Reading the interface of a minibinder for an acyl carrier protein

The starting design is an 82-residue helical minibinder that sits against a largely helical face of its target, the acyl carrier protein from Saccharospirillum. Every structure and outcome here is computed, and none has been checked by experiment.

Target sequence: MEASLRNDIDAILSSILKLDTAEGLNRHQCDTWDSMAQVALVSALEGEFDLALSLDDAMQLNTLDDCVELVNRYL

Starting binder sequence: SKERSPSGRLNKFLYEFIKKKGVDISKLSDEELQKFIDDVDKELADMPDEKRVWEFTKITLGLEDMRRYLILVYETLEKLNQ

Modelled complex:
């Protein structure tokens, strides 16, 4: 179920960002979405979903939607 | 699994390499830290998945954030070994 997957990814991302939810946020609008958070996000997605992200994929993660679309491509 | 992912394998390598070198990352000068980073580049030359994540990490983090990252990796994995 895509809603369950999105909730799982939101839990990961919002925890990294120290927010209740990442819905509607863009990395450029969010002060806690700094460089360390970006590295943590890539690590968490690779570990939780058993992925091997390309450099281009990792650099393009700017929203919750981006993360969900990326994970769906690997499923 | 977290340990089998490229990021997980990189972090395990970094932890073991810090231990092997016997360095305290928090006490390295900027020049010494850069040399450590260059040494990691050399070690990862034949480890393509880990190298890819390392390149992303280097591009994404400045030197100060890299220091913080290496300290975090070491401390996190040291706790797991206890």

The binder touches down in two areas. Near its N-terminus, Ser5, Pro6 and Ser7 gather around the target's Glu46. Further along, Phe56 on the binder's third helix lies against the target's Val39, Val42, Leu55, Ala58 and Met59, while Leu61 and the fourth helix cover the target's Met36. All edits are to the binder, and each trial is compared with the current lead, initially this design.

The first trial is S5A+P6F. The binder's Ser5 rests on the target's Glu46, and Pro6 on its Glu46 and Ala52. With these edits in place, predicted binding falls. The binder shifts, so that Ala5 meets the target's Ile16 and Phe6 only grazes its Ala40. New salt bridges form elsewhere but apparently do not make up for the original seating.

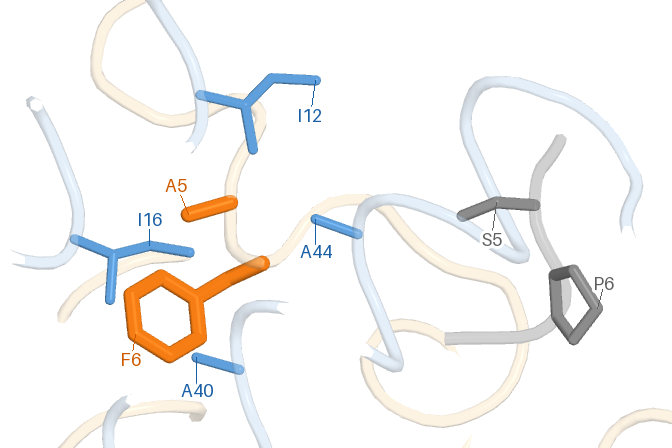
S5A+P6F near the target's Ile12, Ile16, Ala40 and Ala44, with the old binder laid onto the new pose, old side chains gray, new ones orange and target residues blue. Each close-up shows one of several predicted models, with close polar atoms joined by dashes; the text counts only contacts that most of the models share.

Next, N11Y replaces a first-helix asparagine that just brushes the target's Ser43. Judged against the current lead, it confers greatly diminished predicted binding. The tyrosine packs against that serine and hydrogen bonds to it, so the contacts do not explain the loss.

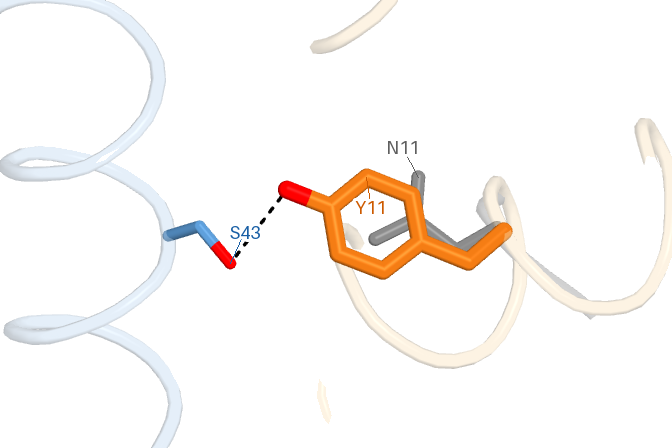
N11Y beside the target's Ser43.

T76Y changes a fourth-helix threonine that has no steady contact with the target. For this variant, predicted affinity rises, and it becomes the current lead. The tyrosine makes no steady contact either, so any benefit is presumably indirect, perhaps through the binder's own packing.

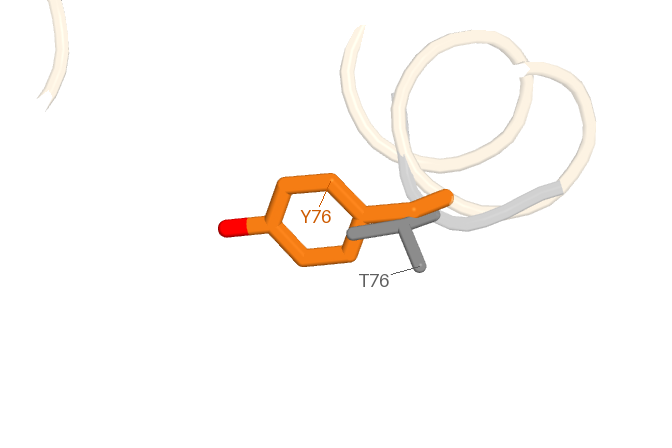
T76Y, with no target residue close enough to draw.

S1V+K2M+F56V alters both areas. In the current lead, Ser1 makes a backbone hydrogen bond to the target's Asp50, Lys2 touches its Gly47 and pairs with its Glu48, and Phe56 fills the hydrophobic patch, also reaching the target's Gln38. The combination is predicted to weaken binding sharply. No reliable pose emerges. Valine is probably too small to replace the ring, though the other edits may share the blame.

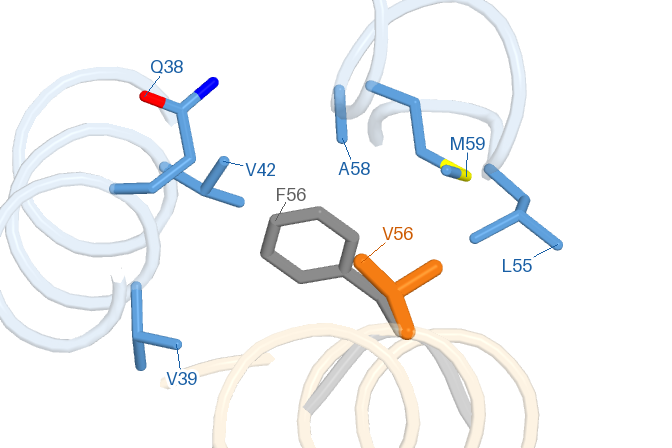
F56V laid onto the earlier pose, among the target's Gln38, Val39, Val42, Leu55, Ala58 and Met59.

In V53K+D65F, the outgoing Val53 skims the target's Glu46, and Asp65 lies against its Met36. In terms of predicted binding, the pair makes the binder far inferior to the current lead. The model cannot place it with confidence. Lysine near glutamate and phenylalanine near methionine both sound reasonable, but either may crowd its surroundings.

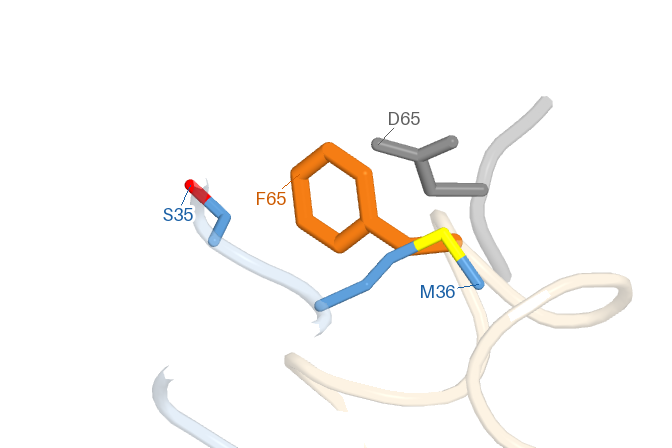
D65F beside the target's Ser35 and Met36.

R4N+G62D changes two loop residues, neither in steady contact with the target. With these edits in place, predicted binding stays about level, and they are not kept. The replacements also stay clear of the target, which probably explains the tolerance.

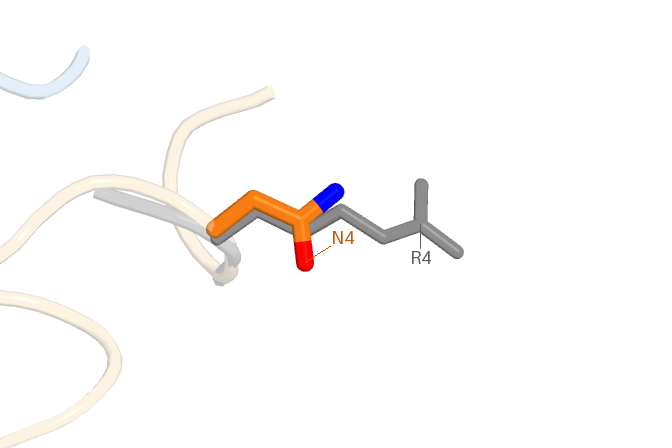
R4N, with no target residue within drawing range.

The next trial is E55K+T57I+Y69F. The binder's Glu55 has no steady partner, Thr57 hardly reaches the target's Val39, and Tyr69 covers its Met36 and Val39. Judged against the current lead, the set confers improved predicted binding, and all three edits are carried forward. Lys55 now packs against the target's Leu55, Ile57 settles onto its Val39, and Phe69 keeps the tyrosine's contacts. Shedding hydroxyl groups plausibly suits this greasy surface, and lysine may suit an acidic target, but no edit can be credited alone.

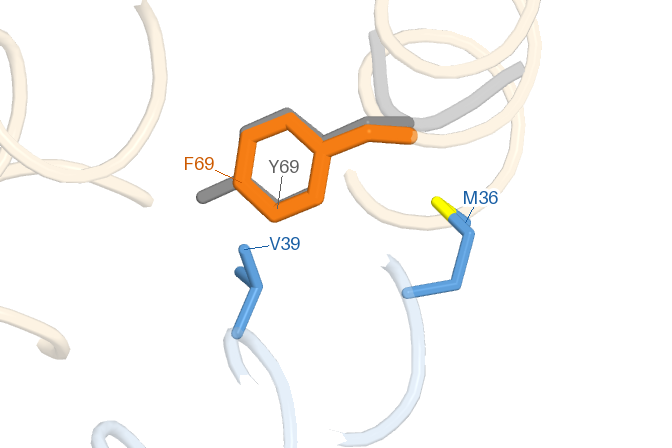
Y69F beside the target's Met36 and Val39.

R52Y replaces a third-helix arginine that hydrogen bonds to the backbone of the target's Leu53. For this variant, predicted affinity drops steeply. The tyrosine finds no steady contact. It seems that a long, flexible hydrogen-bond donor can reach this target loop where a rigid ring cannot.

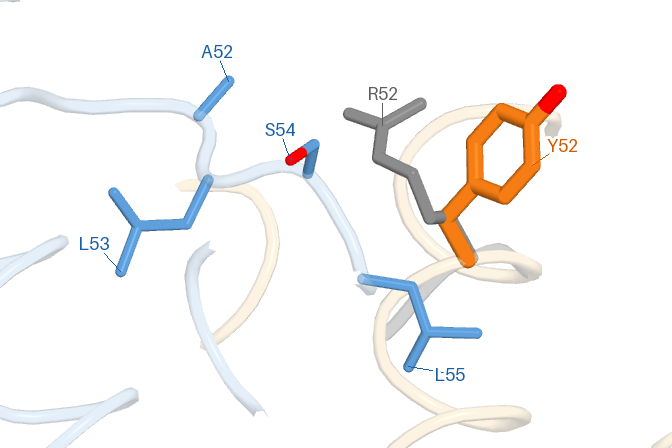
R52Y near the target's Ala52, Leu53, Ser54 and Leu55.

S5F+P6H returns to the binder's serine and proline at the target's Glu46, where the proline also meets Ala52. The pair is predicted to weaken binding severely. There is no dependable pose, and the likely inference is that bulky rings fit poorly where small residues sat.

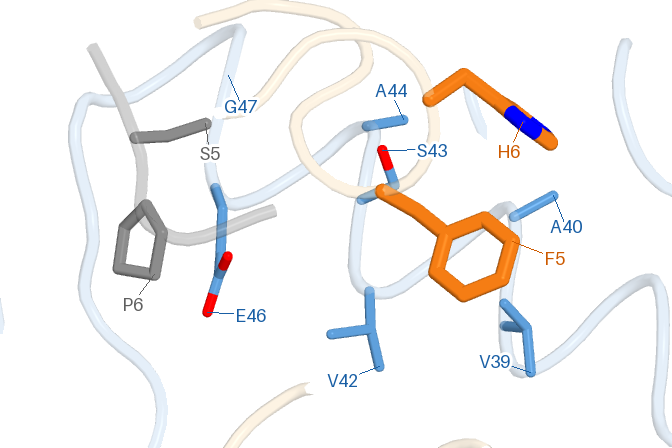
S5F+P6H laid onto the earlier pose, near the target's Val42, Ser43, Glu46 and Gly47.

P6D changes only that proline, at the start of the first helix and against the target's Glu46 and Ala52. In terms of predicted binding, it leaves the binder far inferior to the current lead. Again no pose is trustworthy. Aspartate may be repelled by the glutamate, but uncharged replacements also appear in poorer variants, so proline's compact, rigid shape probably matters in itself.

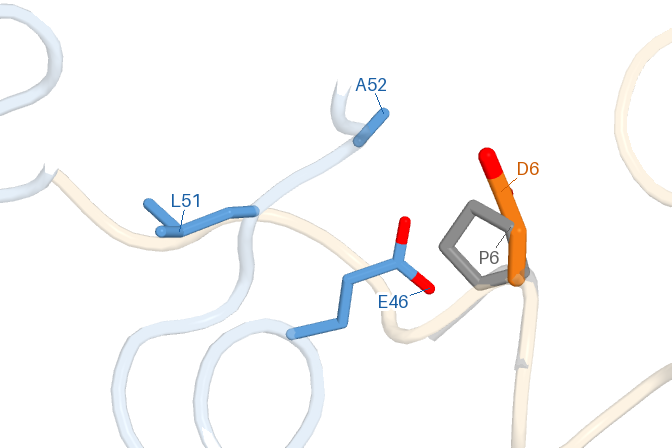
P6D laid onto the earlier pose, beside the target's Glu46, Leu51 and Ala52.

In S7N+F69V, the outgoing Ser7 touches the target's Ser43 and hydrogen bonds to its Glu46 through both backbone and side chain, while Phe69 covers its Met36 and Val39. With these edits in place, predicted binding plunges. The complex has no convincing arrangement. Asparagine may spoil the hydrogen-bond geometry, valine may leave a gap, or both.

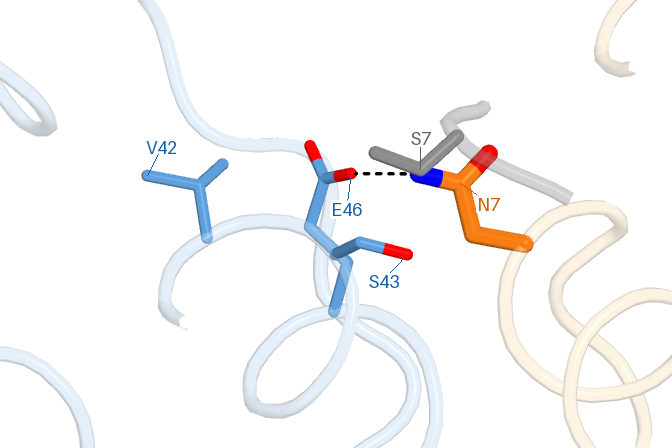
S7N beside the target's Val42, Ser43 and Glu46.

I18M+E50L+L77F touches the first, third and fourth helices at positions without steady target contacts. Judged against the current lead, it confers essentially no change in predicted binding and is set aside. The new side chains also stay off the target, so their hydrophobic surface presumably adds nothing to the interface.

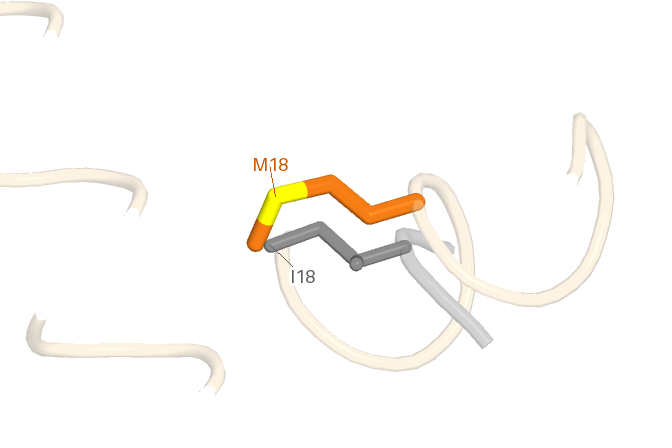
I18M, with no target residue near enough to show.

N11Y+L44V pairs another try at Asn11, still just brushing the target's Ser43, with an edit to a second-helix leucine that has no steady target contact. For this variant, predicted affinity rises, and it becomes the current lead. Tyr11 packs on the serine, this time without the hydrogen bond, and Val44 stays off the target. N11Y alone fared badly earlier, so the difference may come from L44V or from the edits adopted in between. An edit's value can depend on its background.

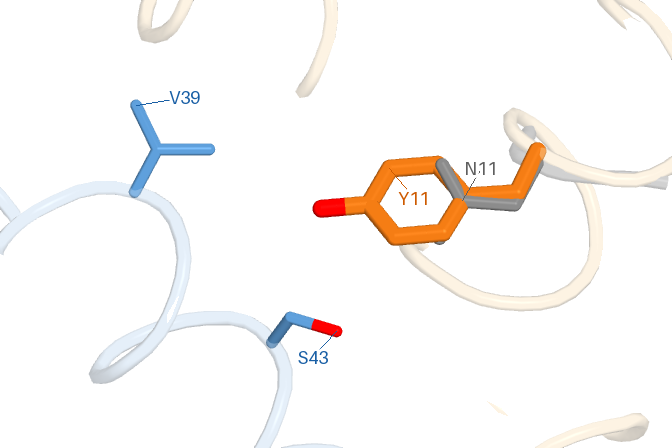
N11Y near the target's Val39 and Ser43.

Next comes P6I+L61M+R68H. Pro6 sits on the target's Glu46 and Ala52, Leu61 on its Ser35, Met36 and Val39, and Arg68 on its Met36. The set is predicted to weaken binding greatly. Met61 keeps the leucine's partners, but Ile6 retains only the alanine and His68 scarcely reaches the target's methionine. The binder's Ser5 and Asp65 also lose their contacts, and Ser7 its backbone hydrogen bond, suggesting that both areas loosen.

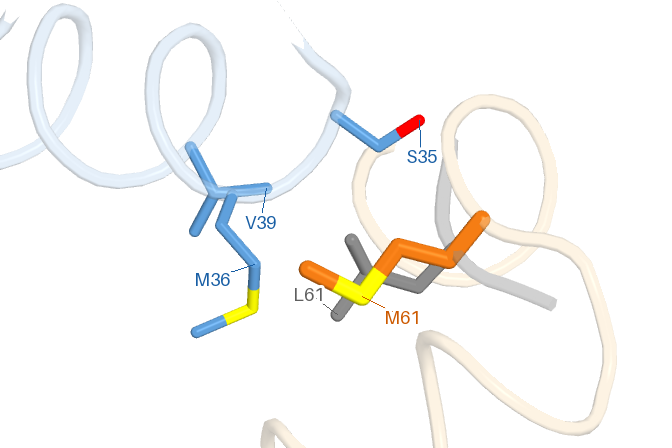
L61M beside the target's Ser35, Met36 and Val39.

In Y11F+F56L+R68K, Tyr11 starts on the target's Ser43, Phe56 in the hydrophobic patch, and Arg68 on the target's Met36. In terms of predicted binding, these edits make the binder much worse than the current lead. Phe11 keeps its contact, but Leu56 no longer reaches the target's Gln38 and Val39, and Lys68 lets go of its Met36. Conservative swaps can still uncover surface, which is the likely cost here.

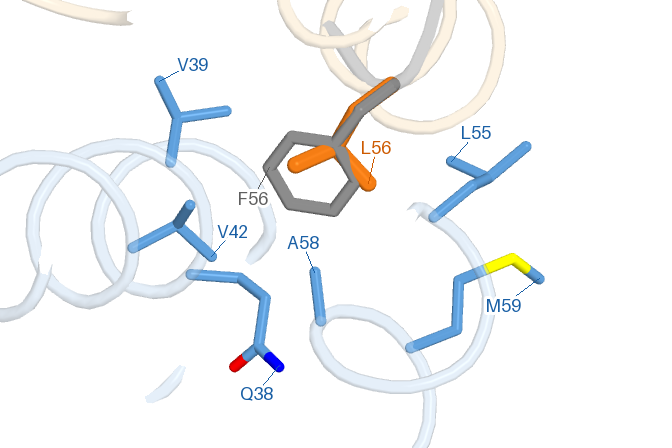
F56L among the target's Gln38, Val39, Val42, Leu55, Ala58 and Met59.

I59M replaces a third-helix isoleucine that leans on the target's Leu55. With it in place, predicted binding stays roughly level, and the current lead keeps isoleucine. Methionine makes the same contact, suggesting that either hydrophobic chain is long enough.

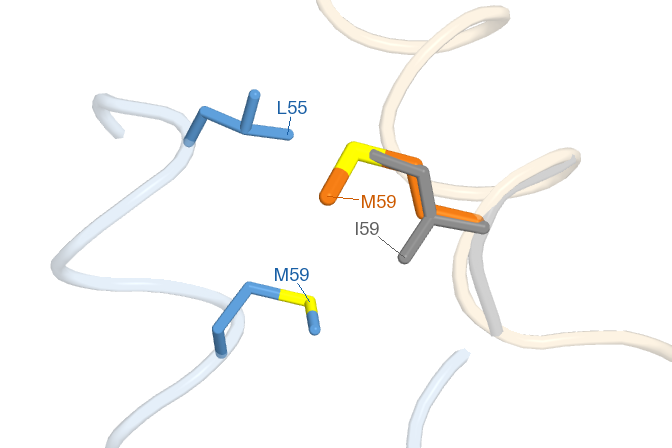
The binder's I59M near the target's Leu55 and Met59.

S1D+F56W+I59V changes that same isoleucine on the target's Leu55, the phenylalanine in the patch, and the serine bonded to the target's Asp50. Judged against the current lead, it confers greatly diminished predicted binding. Asp1 only grazes the target, Trp56 misses the target's Met59, and Val59 has no steady contact. The binder's Arg52 and Lys55 also lose packing. The larger ring may prop the helix away, or valine may be too short, and the trial cannot separate these.

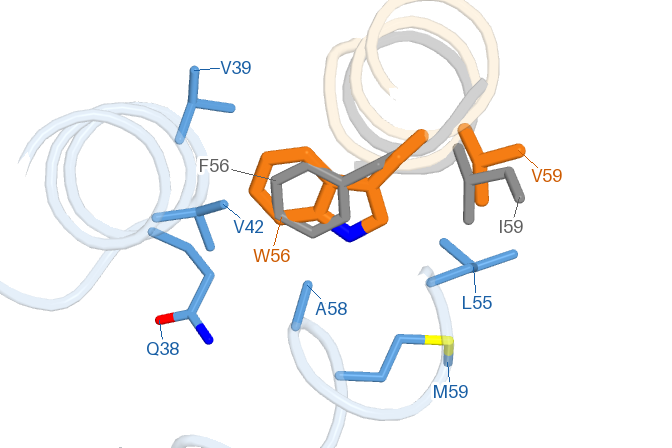
F56W+I59V near the target's Val39, Val42, Leu55, Ala58 and Met59.

K2E+S7F replaces Lys2, which rests on the target's Gly47, and Ser7, which touches its Ser43 and hydrogen bonds to its Glu46. For this variant, predicted affinity falls. Glu2 has no steady contact, and Phe7 packs on the target's Val42, Ser43 and Glu46 without the hydrogen bonds. The binder's Ser5 and Pro6 come away. Its Arg52 gains a salt bridge to the target's Glu46 and its Tyr11 a hydrogen bond to Ser43, but these seemingly fail to compensate.

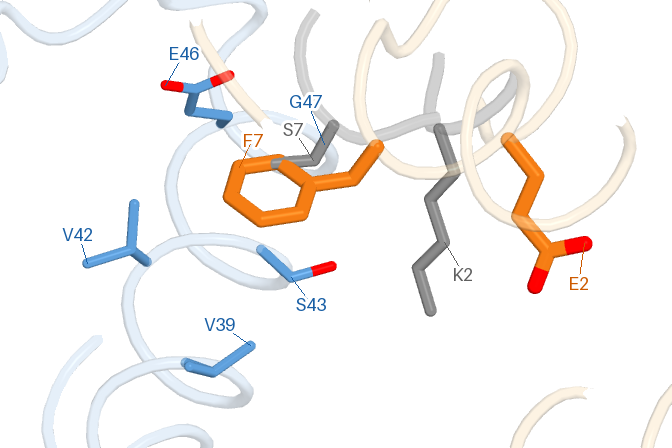
K2E+S7F near the target's Val42, Ser43, Glu46 and Gly47.

In K55H+L61F, the binder's Lys55 starts against the target's Leu55, and Leu61 against its Ser35, Met36 and Val39. The pair is predicted to weaken binding substantially. Both replacements keep those partners, yet the binder's Asp65 loses the target's Met36 and Phe69 loses its Val39. A ring at position 61 may wedge the fourth helix away, although the histidine could contribute.

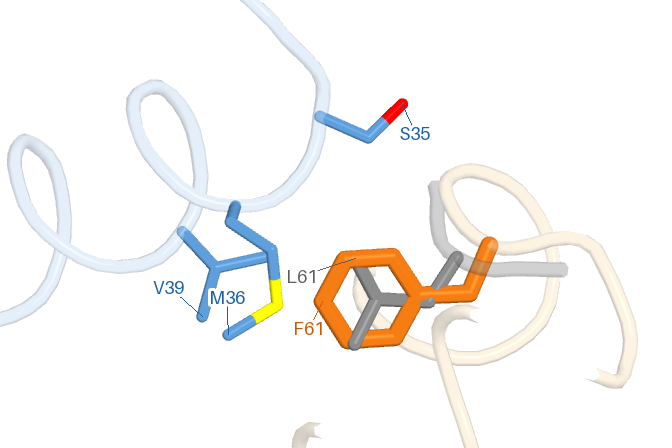
L61F beside the target's Ser35, Met36 and Val39.

The best design overall is therefore the one from the N11Y+L44V trial, carrying N11Y+L44V+E55K+T57I+Y69F+T76Y. It is predicted to bind far better than the start, with a confidently modelled interface.

Final binder sequence: SKERSPSGRLYKFLYEFIKKKGVDISKLSDEELQKFIDDVDKEVADMPDEKRVWKFIKITLGLEDMRRFLILVYEYLEKLNQ

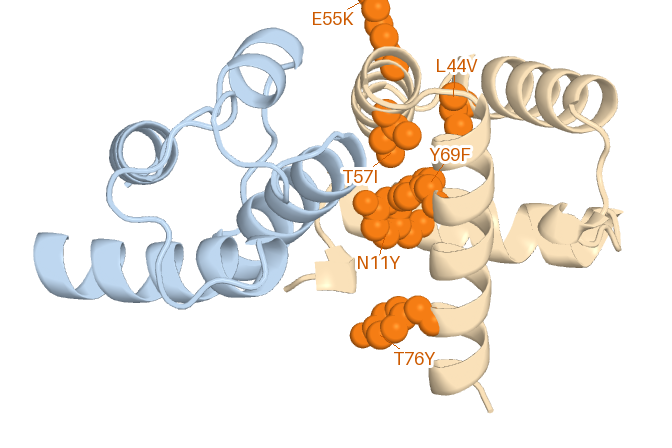
The final complex, with the target pale blue, the binder pale orange and side chains that differ from the start as orange spheres.

The predictions favor a closely fitted hydrophobic cover for this target. On the binder, that means phenylalanine at 56 in the patch formed by the target's Val39, Val42, Leu55, Ala58 and Met59, with isoleucine or methionine at 59 beside it. Ile57, Thr60, Leu61, Asp65, Arg68 and Phe69 complete the cover over the target's Ser35, Met36 and Val39. Lys55 and Tyr11 belong to the favored design, though each arrived with other edits and the tyrosine's value depends on context.

The predictions also favor small, precisely placed residues around the target's Glu46, namely the binder's Ser5, Pro6 and hydrogen-bonding Ser7, along with Arg52 reaching the backbone of the target's Leu53. They argue against replacing Pro6 or Arg52. With less certainty, because the edits came in groups, they argue against resizing Phe56, shortening residues 59, 68 or 69, adding rings at 5, 7, 61 or 65, and placing acidic residues at the N-terminus, next to the target's own acidic side chains.